The target is nucleoside 2-deoxyribosyltransferase: MKKIMIGGSMTFAQQMKDTKKKLENMGYEVFVPLDTEHIIEDPDKKTNVQFMKELGVGRGDADLVAKSDAFVILNYPKHGIEGYVGPGAYRDLSVAWWLKKKIFFLFPYDENQNNQKYEMLGFELIILDGDIKKVKKYLSQYENNALWEHKNCGQAG

The starting design is a 65-residue minibinder: SLPLLRFLARVFLDVGQRAGNPDLARKQQAVLDNPDATDEDYEEEFDAGDDAFGTDPDVLAVFFD

Predicted structure:
Amino acid sequence: MKKIMIGGSMTFAQQMKDTKKKLENMGYEVFVPLDTEHIIEDPDKKTNVQFMKELGVGRGDADLVAKSDAFVILNYPKHGIEGYVGPGAYRDLSVAWWLKKKIFFLFPYDENQNNQKYEMLGFELIILDGDIKKVKKYLSQYENNALWEHKNCGQAG
Amino acid sequence: SLPLLRFLARVFLDVGQRAGNPDLARKQQAVLDNPDATDEDYEEEFDAGDDAFGTDPDVLAVFFD
């Protein structure tokens, strides 16, 4: 069973939970950030330093990326930025990149993001164009991944 | 040899600046500006960023923004 870590701004914690359910129904094992359910149930927990330390969110989410086969960023618009990627999502993206995981963006990356845009342009990203179901085209079938890597990408990236 | 550690330092620099935590920002900037910085130098400043999660609610809030 392939493993997927979901990332993004915790503003989108509910979308992460919904996306987890969709991907599980497709046959994946899916991780969300460790604090996702707690933030949905009690938004005040997201600023509770002692709670987050005891939960291990700082390193724990990076460990979830490391044990996954793929990392999917739910880069919804935020702060007037299309395809927003926040600091925590960028940290997890860097771990995924270093460990050579498959990296998916739900939406195209907005190149107007500040000092992080140069490092984003160095990644090989697969863009889902808002359709999470496209993940199975690239992940659940290793032969299709080889086909993707051998052909020039006139197809969805 | 240090691409991941450099990315992590840049994350904590950005977080420190946005959160108004100048000690965190200065520590990260110092290691980024040091051309002789080793993996251990970067790991020490990563631990400082991790400690800031445990002590500064503004750092926590910015990181998850």
């Amino acid at each position: 069973m392939k493993k997927i870590m979901i990332g993004g701004s915790m503003t989108f914690a509910q979308q992460m939970k919904d996306t987890k359910k969709k991907l599980e129904n497709m046959g994946y094992e899916v991780f969300v950030p460790l604090d996702t359910e707690h933030i949905i149930e009690d938004p005040d927990k997201k600023t509770n330093v002692q709670f987050m330390k005891e939960l291990g969110v700082g390193r724990g989410d990076a460990d979830l990326v490391a044990k996954s086969d793929a990392f999917v960023i739910l880069n919804y618009p935020k702060h007037g930025i299309e395809g927003y990627v926040g600091p925590g999502a960028y940290r997890d993206l860097s771990v995924a990149w270093w460990l050579k995981k498959k990296i998916f963006f739900l939406f195209p990356y907005d190149e107007n993001q500040n000092n992080q845009k140069y490092e984003m342009l160095g990644f090989e990203l697969i863009i889902l164009d808002g359709d999470i179901k496209k993940v199975k085209k690239y992940l659940s079938q290793y032969e299709n991944n080889a086909l993707w890597e051998h052909k020039n990408c006139g197809q969805a990236g | 040899s240090l691409p991941l550690l450099r990315f992590l330092a840049r994350v904590f620099l950005d977080v420190g600046q946005r959160a108004g935590n100048p000690d965190l920002a200065r520590k990260q900037q110092a290691v980024l500006d040091n051309p002789d910085a080793t993996d251990e130098d970067y790991e020490e400043e990563f631990d400082a960023g991790d400690d800031a999660f445990g002590t500064d609610p503004d750092v926590l809030a910015v990181f998850f923004d």

The site is mostly helical, with loops alongside. The binder's first helix lies along the target helix that carries Pro87, Arg91, Ser94 and Trp98. Its fourth helix meets the target around Met10, Lys46 and Gly88, and its last residue reaches the target's Lys78, His79 and Tyr84.

All structures and binding changes here are computed, and none has been confirmed by measurement. Each variant mutates the binder and is compared with the baseline, the best design so far. Its mutations carry forward only if it beats that baseline.

The D47Q/L60D variant is predicted to perform far worse against the target than the starting design. Binder Leu60 normally nestles among the target's Lys46, Thr47, Val49 and Met52, while binder Asp47 has no steady partner. The variant yields no reliable bound structure. Putting a charge into that greasy patch is a plausible cause, though the two mutations are not separated.

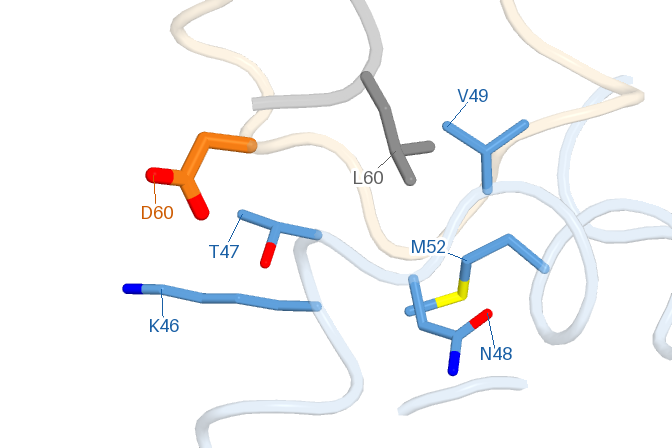
L60D is overlaid on the earlier design's pose near target Lys46, Val49 and Met52, with the old side chain gray, the new one orange and target residues blue. Dashes in these pictures mark polar contacts in a single prediction; some don't hold up in repeat predictions, and the text doesn't count them.

If F7Y/R18W is applied, predicted binding drops sharply. Binder Phe7 rests against the target's Ser94, Trp97, Glu119 and Phe123, whereas binder Arg18 only grazes target Tyr84 and Pro87. An added hydroxyl or a bulky indole might be hard to accommodate, but the variant cannot be placed with enough confidence to tell.

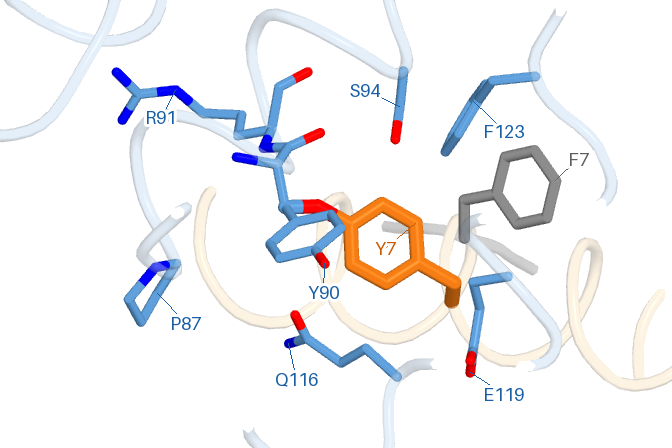
F7Y is shown among target Tyr90, Ser94, Glu119 and Phe123.

The R10I/V15A variant is modelled as a much worse binder than the baseline. Binder Arg10 has no lasting contact here, but Val15 leans on the target's Pro87, and alanine would offer that ring less nonpolar surface. With no trustworthy complex to inspect, either mutation could be responsible.

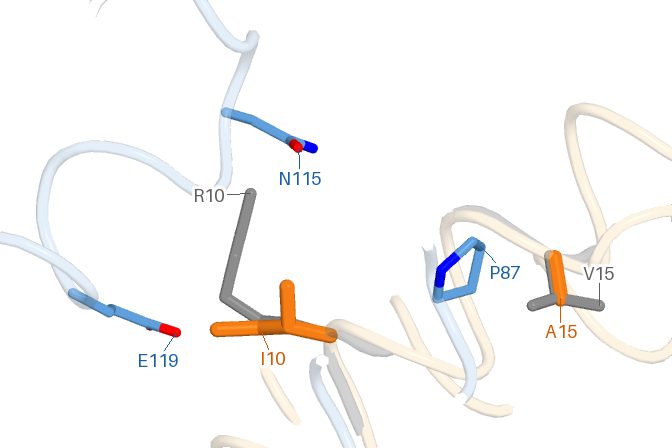
R10I/V15A is laid onto the earlier design's pose beside target Pro87, Asn115 and Glu119.

The F64L variant shows improved predicted binding and becomes the baseline. Both residues lie against the target's Met10 and share a backbone hydrogen bond with it, but leucine trades a contact with target Val57 for one with Lys46. A smaller, branched side chain may fit this space more comfortably than a flat ring.

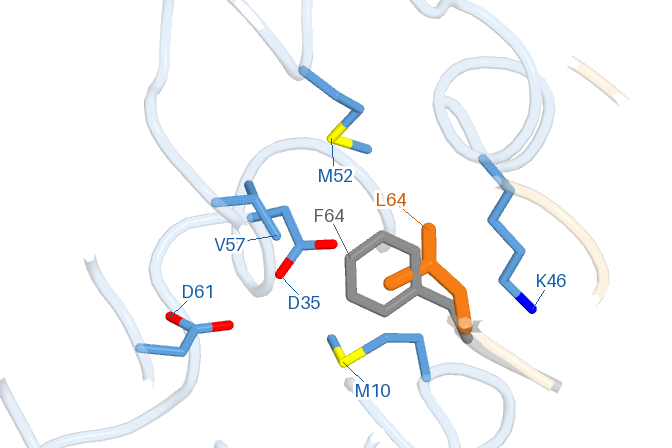
F64L is shown with target Met10, Lys46 and Val57.

With F7M/D14E, the modelled interaction is reinforced, and both mutations are kept. In the current baseline, binder Phe7 touches target Tyr90 and Ser94; the flexible methionine touches Ser94 and Trp97. Further along the first helix, binder Glu14 forms a salt bridge to target Lys117 that the shorter aspartate lacks. Either change could supply the gain.

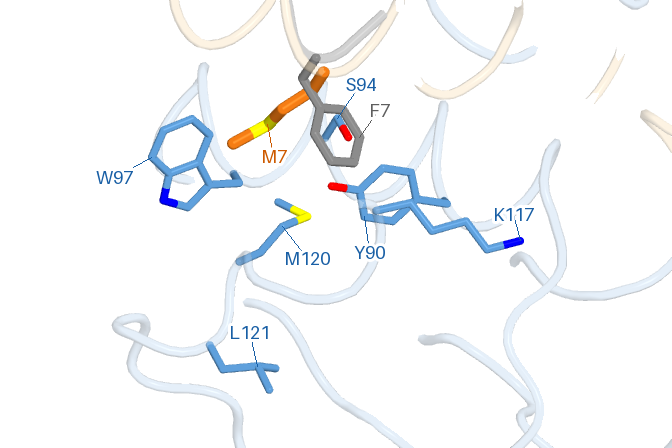
F7M is shown beside target Tyr90, Ser94 and Trp97.

M7S/L64F is expected to leave the binder holding the target less tightly. Serine gives up methionine's packing against target Ser94 and Trp97, only brushing Tyr90 and Ser94. Binder Phe64 shifts back from target Lys46 to Val57, and binder Leu60 picks up target Asn48. Because L64F undoes an earlier improvement, the cost of serine itself is uncertain.

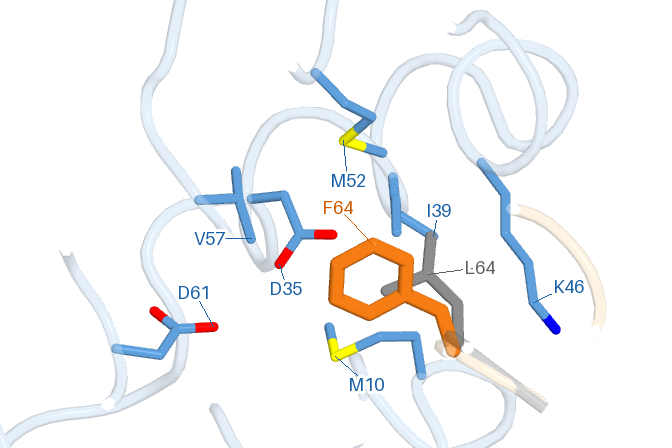
L64F is shown near target Met10, Lys46, Met52 and Val57.

Against the target, F53I is predicted to perform about on par with the baseline and is not kept. In the binder's third helix, Phe53 covers target Val57 and Gly58, while isoleucine just skims Val49. The ring's contacts apparently contribute little overall.

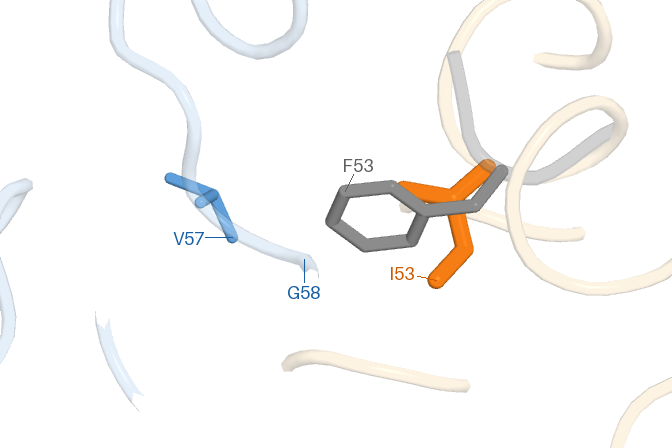
F53I is shown next to target Val57 and Gly58.

If L4P/F53I is applied, computed binding goes down. Since F53I alone is roughly neutral, suspicion falls on proline. Binder Leu4 sits against target Ser94, Val95 and Trp98; Pro4 meets Trp97 and Trp98 instead, and its neighbor Pro3 loses Trp98. Proline has less reach and may distort the start of the helix. Elsewhere, binder Pro57 loses target Thr47, and new contacts from binder Asp50 to target Gly58 and Arg59 do not compensate.

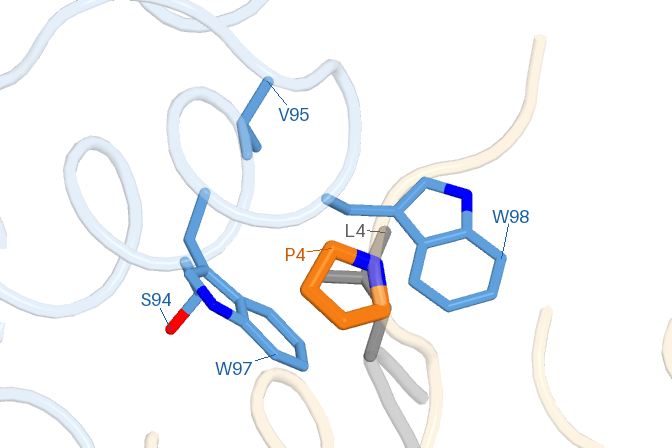
L4P is shown with target Ser94, Val95, Trp97 and Trp98.

The F63N/D65Y variant is predicted to be a far worse binder than the baseline. It removes the ring that binder Phe63 lays against target Gly88 and Arg91. It also removes the carboxylate of binder Asp65, which pairs with target Lys78 and hydrogen-bonds to His79 and Tyr84. No dependable pose emerges, and either loss could be costly.

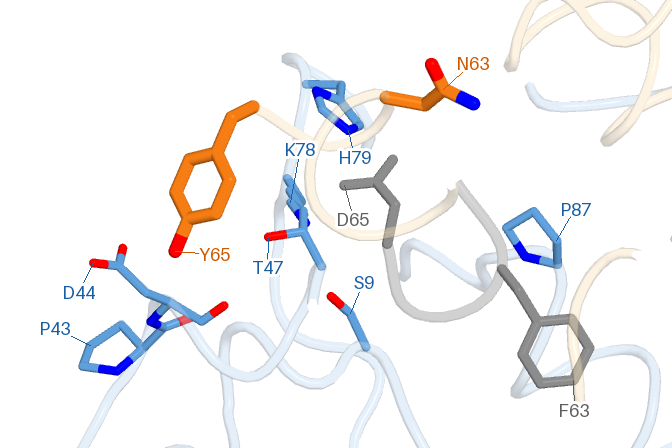
F63N/D65Y is overlaid on the earlier design's pose near target Ser9, Lys78, His79 and Pro87.

The F53I/F63Y variant shows greatly improved binding in the prediction, and both mutations join the baseline. Binder Tyr63 retains phenylalanine's packing and its backbone hydrogen bond to target Gly88, then adds contact with Gly58 and a hydrogen bond to Arg91. Binder Ile53 makes only glancing contacts and changes little alone, so the new hydroxyl is the likely source of the gain.

Other contacts shift too. Binder Met7 and Arg10 engage target Glu119, and binder Glu14 meets target Pro87, while binder Leu4 and Phe46 let go of target Val95 and Arg59, respectively.

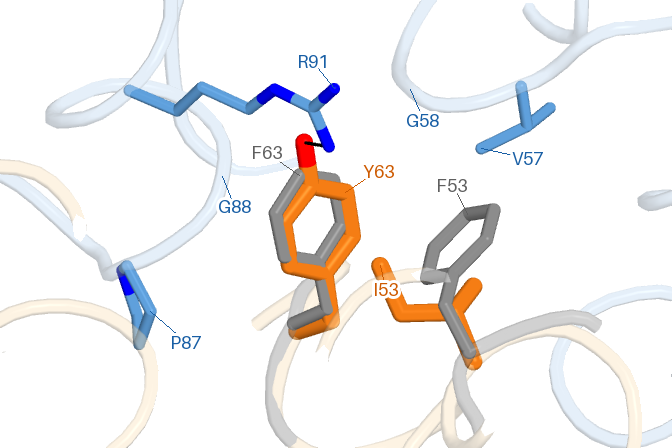
F53I/F63Y is shown with target Val57, Gly58, Gly88 and Arg91.

With F46I/D47Q, the computed interaction is strengthened, and this pair carries forward. In the third helix, Ile46 largely gives up phenylalanine's contact with target Arg91, and Gln47 replaces a salt bridge to target Arg59 with a hydrogen bond. Those local changes do not obviously explain a gain. Repacking might: binder Phe12 now reaches target Arg91 and binder Leu4 regains target Val95, although binder Glu14 leaves target Pro87.

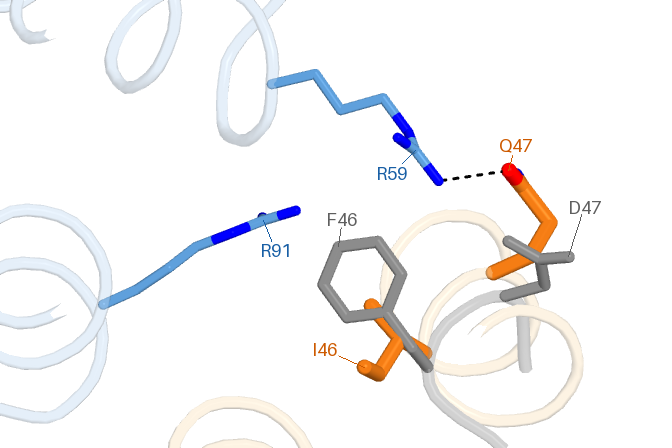
F46I/D47Q is shown beside target Arg59 and Arg91.

I53L is expected to leave the binder holding on about as tightly, so isoleucine stays. Binder Ile53 grazes target Val49, and leucine also comes near Val57, Gly58 and Arg91 without settling against any of them. This position seems fairly indifferent to the shape of its hydrophobic side chain.

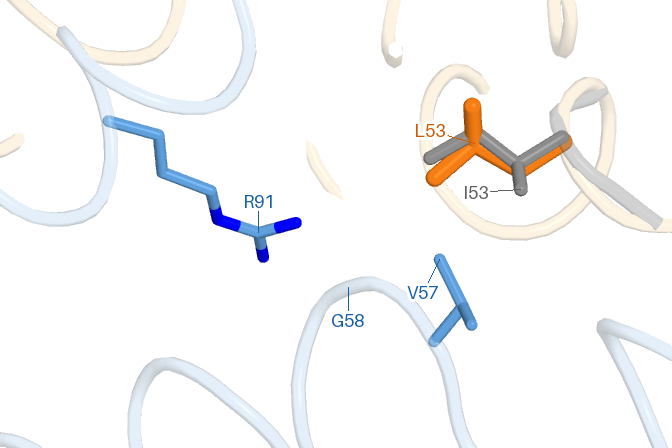
I53L is shown near target Val57, Gly58 and Arg91.

The R10H variant performs roughly level with the baseline in the prediction and is not adopted. Binder Arg10 forms a salt bridge with target Glu119, whereas histidine makes only faint contact with Lys117. The bridge may be worth little, as often happens when water competes for both charges.

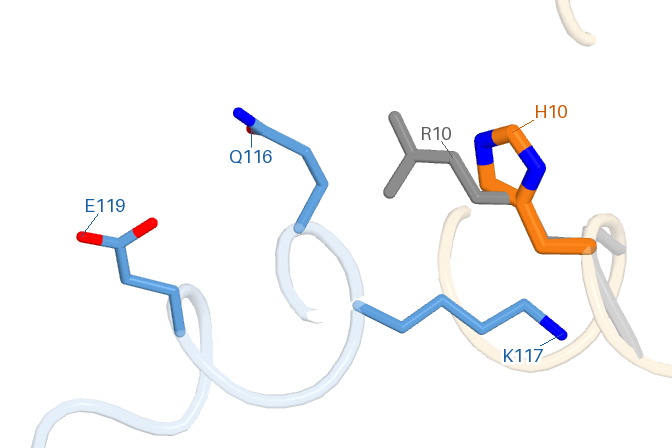
R10H is shown with target Gln116, Lys117 and Glu119.

If Y63W is applied, binding is predicted to fall. Tryptophan keeps the backbone bond to target Gly88 and still lies against Arg91, but loses tyrosine's hydrogen bond to that arginine and its contacts with Val57 and Gly58. Binder Phe12 and Asp50 also lose their hold on target Arg91. The larger ring apparently cannot reproduce tyrosine's fit or place a polar group in the same spot.

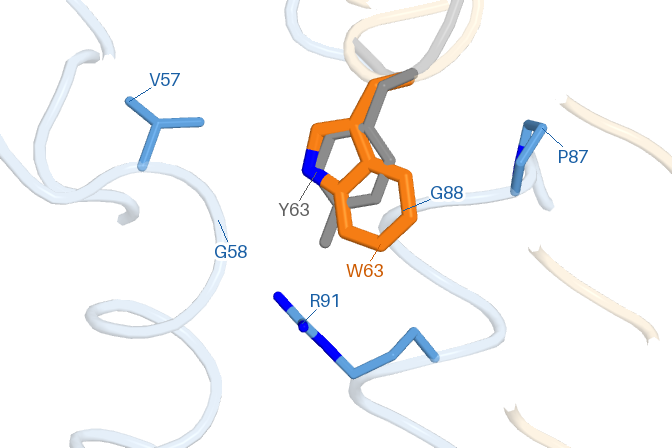
Y63W is shown among target Val57, Gly58, Gly88 and Arg91.

The L4E/Q47L variant is modelled as a far poorer binder than the baseline. Of leucine's target partners Ser94, Val95 and Trp98, binder Glu4 retains only Trp98. Binder Leu47 cannot make glutamine's hydrogen bond to target Arg59, and binder Met7 and Arg10 both lose target Glu119. A charge on a largely nonpolar surface and a hydrocarbon beside arginine could both contribute.

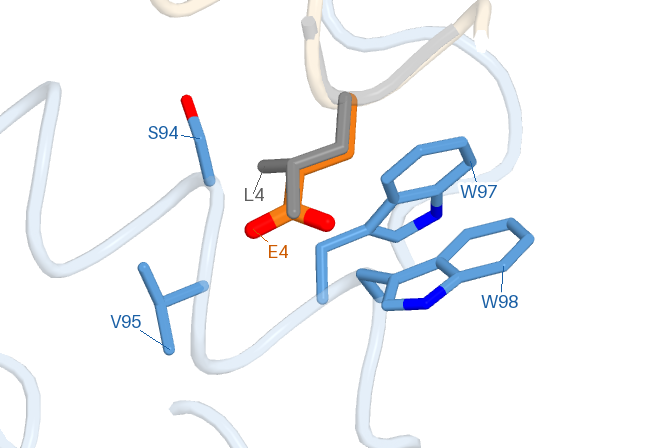
L4E is shown beside target Ser94, Val95, Trp97 and Trp98.

Q47E/Y63F is expected to loosen the binder's grip. Phenylalanine preserves much of the ring's packing but loses target Val57 and the hydrogen bond to Arg91, and binder Phe12 slips off that arginine. Binder Glu47 hardly reaches target Arg59 despite their opposite charges. The result fits a useful role for the tyrosine hydroxyl, although glutamine's hydrogen bond disappears too.

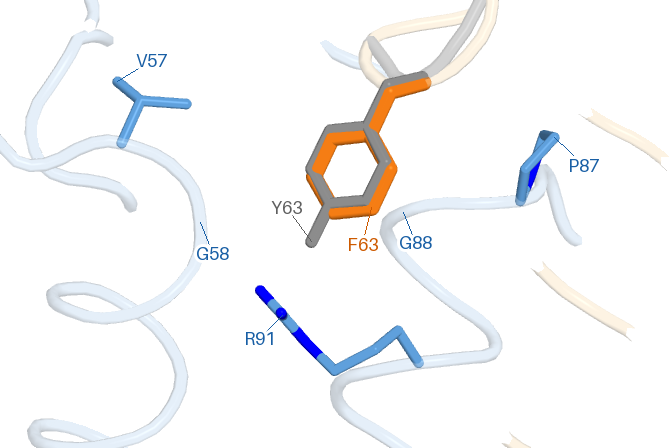
Y63F is shown with target Val57, Gly58, Gly88 and Arg91.

Against the target, Y63F/D65S is predicted to perform far worse than the baseline. Binder Asp65's links to target Lys78, His79 and Tyr84 give way to a backbone hydrogen bond from serine to target Ser9. Target Arg91 loses its hydrogen bond from tyrosine and its contacts with binder Phe12 and Asp50. The drop is larger than with Q47E/Y63F, suggesting that the terminal aspartate matters, though it is not tested alone.

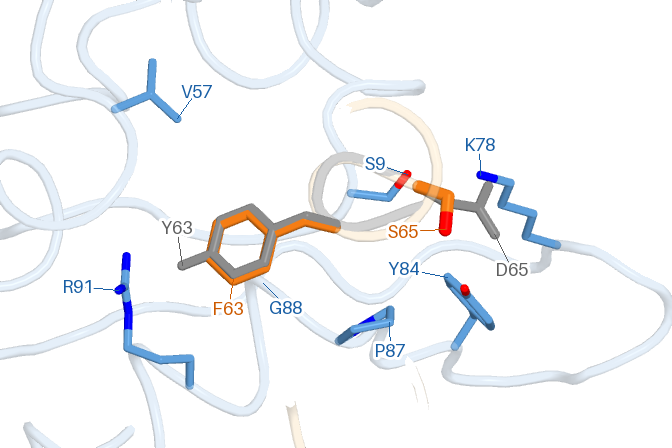
Y63F/D65S is shown near target Ser9, Lys78, Tyr84, Gly88 and Arg91.

If R18Q/Y63L is applied, computed binding falls steeply. Leucine stays against target Gly88 and Arg91 but lacks tyrosine's side-chain hydrogen bond and its reach to Val57 and Gly58. Binder Gln47 also loses its bond to target Arg59. Binder position 18 touches the target only lightly with either residue, so losing the phenol ring is the likelier cause.

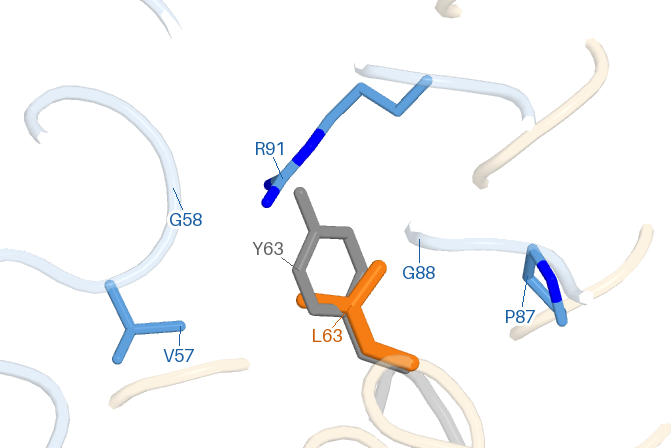
Y63L is shown beside target Val57, Gly58, Gly88 and Arg91.

The best design overall carries F7M/D14E/F46I/D47Q/F53I/F63Y/F64L. It has a confidently modelled interface and is predicted to bind far better than the start.

Its sequence is: SLPLLRMLARVFLEVGQRAGNPDLARKQQAVLDNPDATDEDYEEEIQAGDDAIGTDPDVLAVYLD

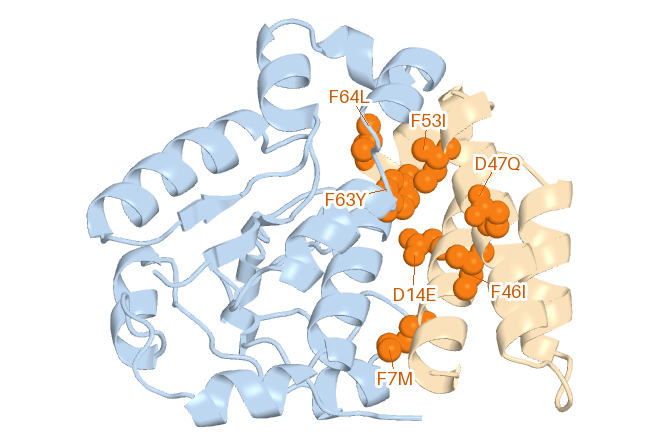
The final complex is shown with the target pale blue, the binder pale orange and the side chains that differ from the start as orange spheres.

For this target, the predictions favor a binder anchored by its C-terminal end. The clearest preference is tyrosine at position 63, whose ring lies over target Gly58 and Gly88 while its hydroxyl can bond to Arg91. Leucine is preferred to phenylalanine at 64, beside target Met10. Paired mutations also point to a hydrophobic residue at 60, against target Val49 and Met52, and to aspartate at 65, facing target Lys78, His79 and Tyr84.

Along the first helix, the favored designs present a nonpolar face: binder Leu4 and Met7 near target Ser94, Trp97 and Trp98, and binder Val11 and Val15 on target Pro87. The binder's Met7, Glu14, Ile46 and Gln47 arrive in pairs, so their individual worth is unresolved. Position 53 accepts several hydrophobic shapes, and the salt bridge at 10 appears dispensable.

The predictions argue against acidic residues at binder positions 4 and 60, proline at 4, and giving up the aspartate at 65. They also discourage replacing the binder's Tyr63, even with another aromatic residue.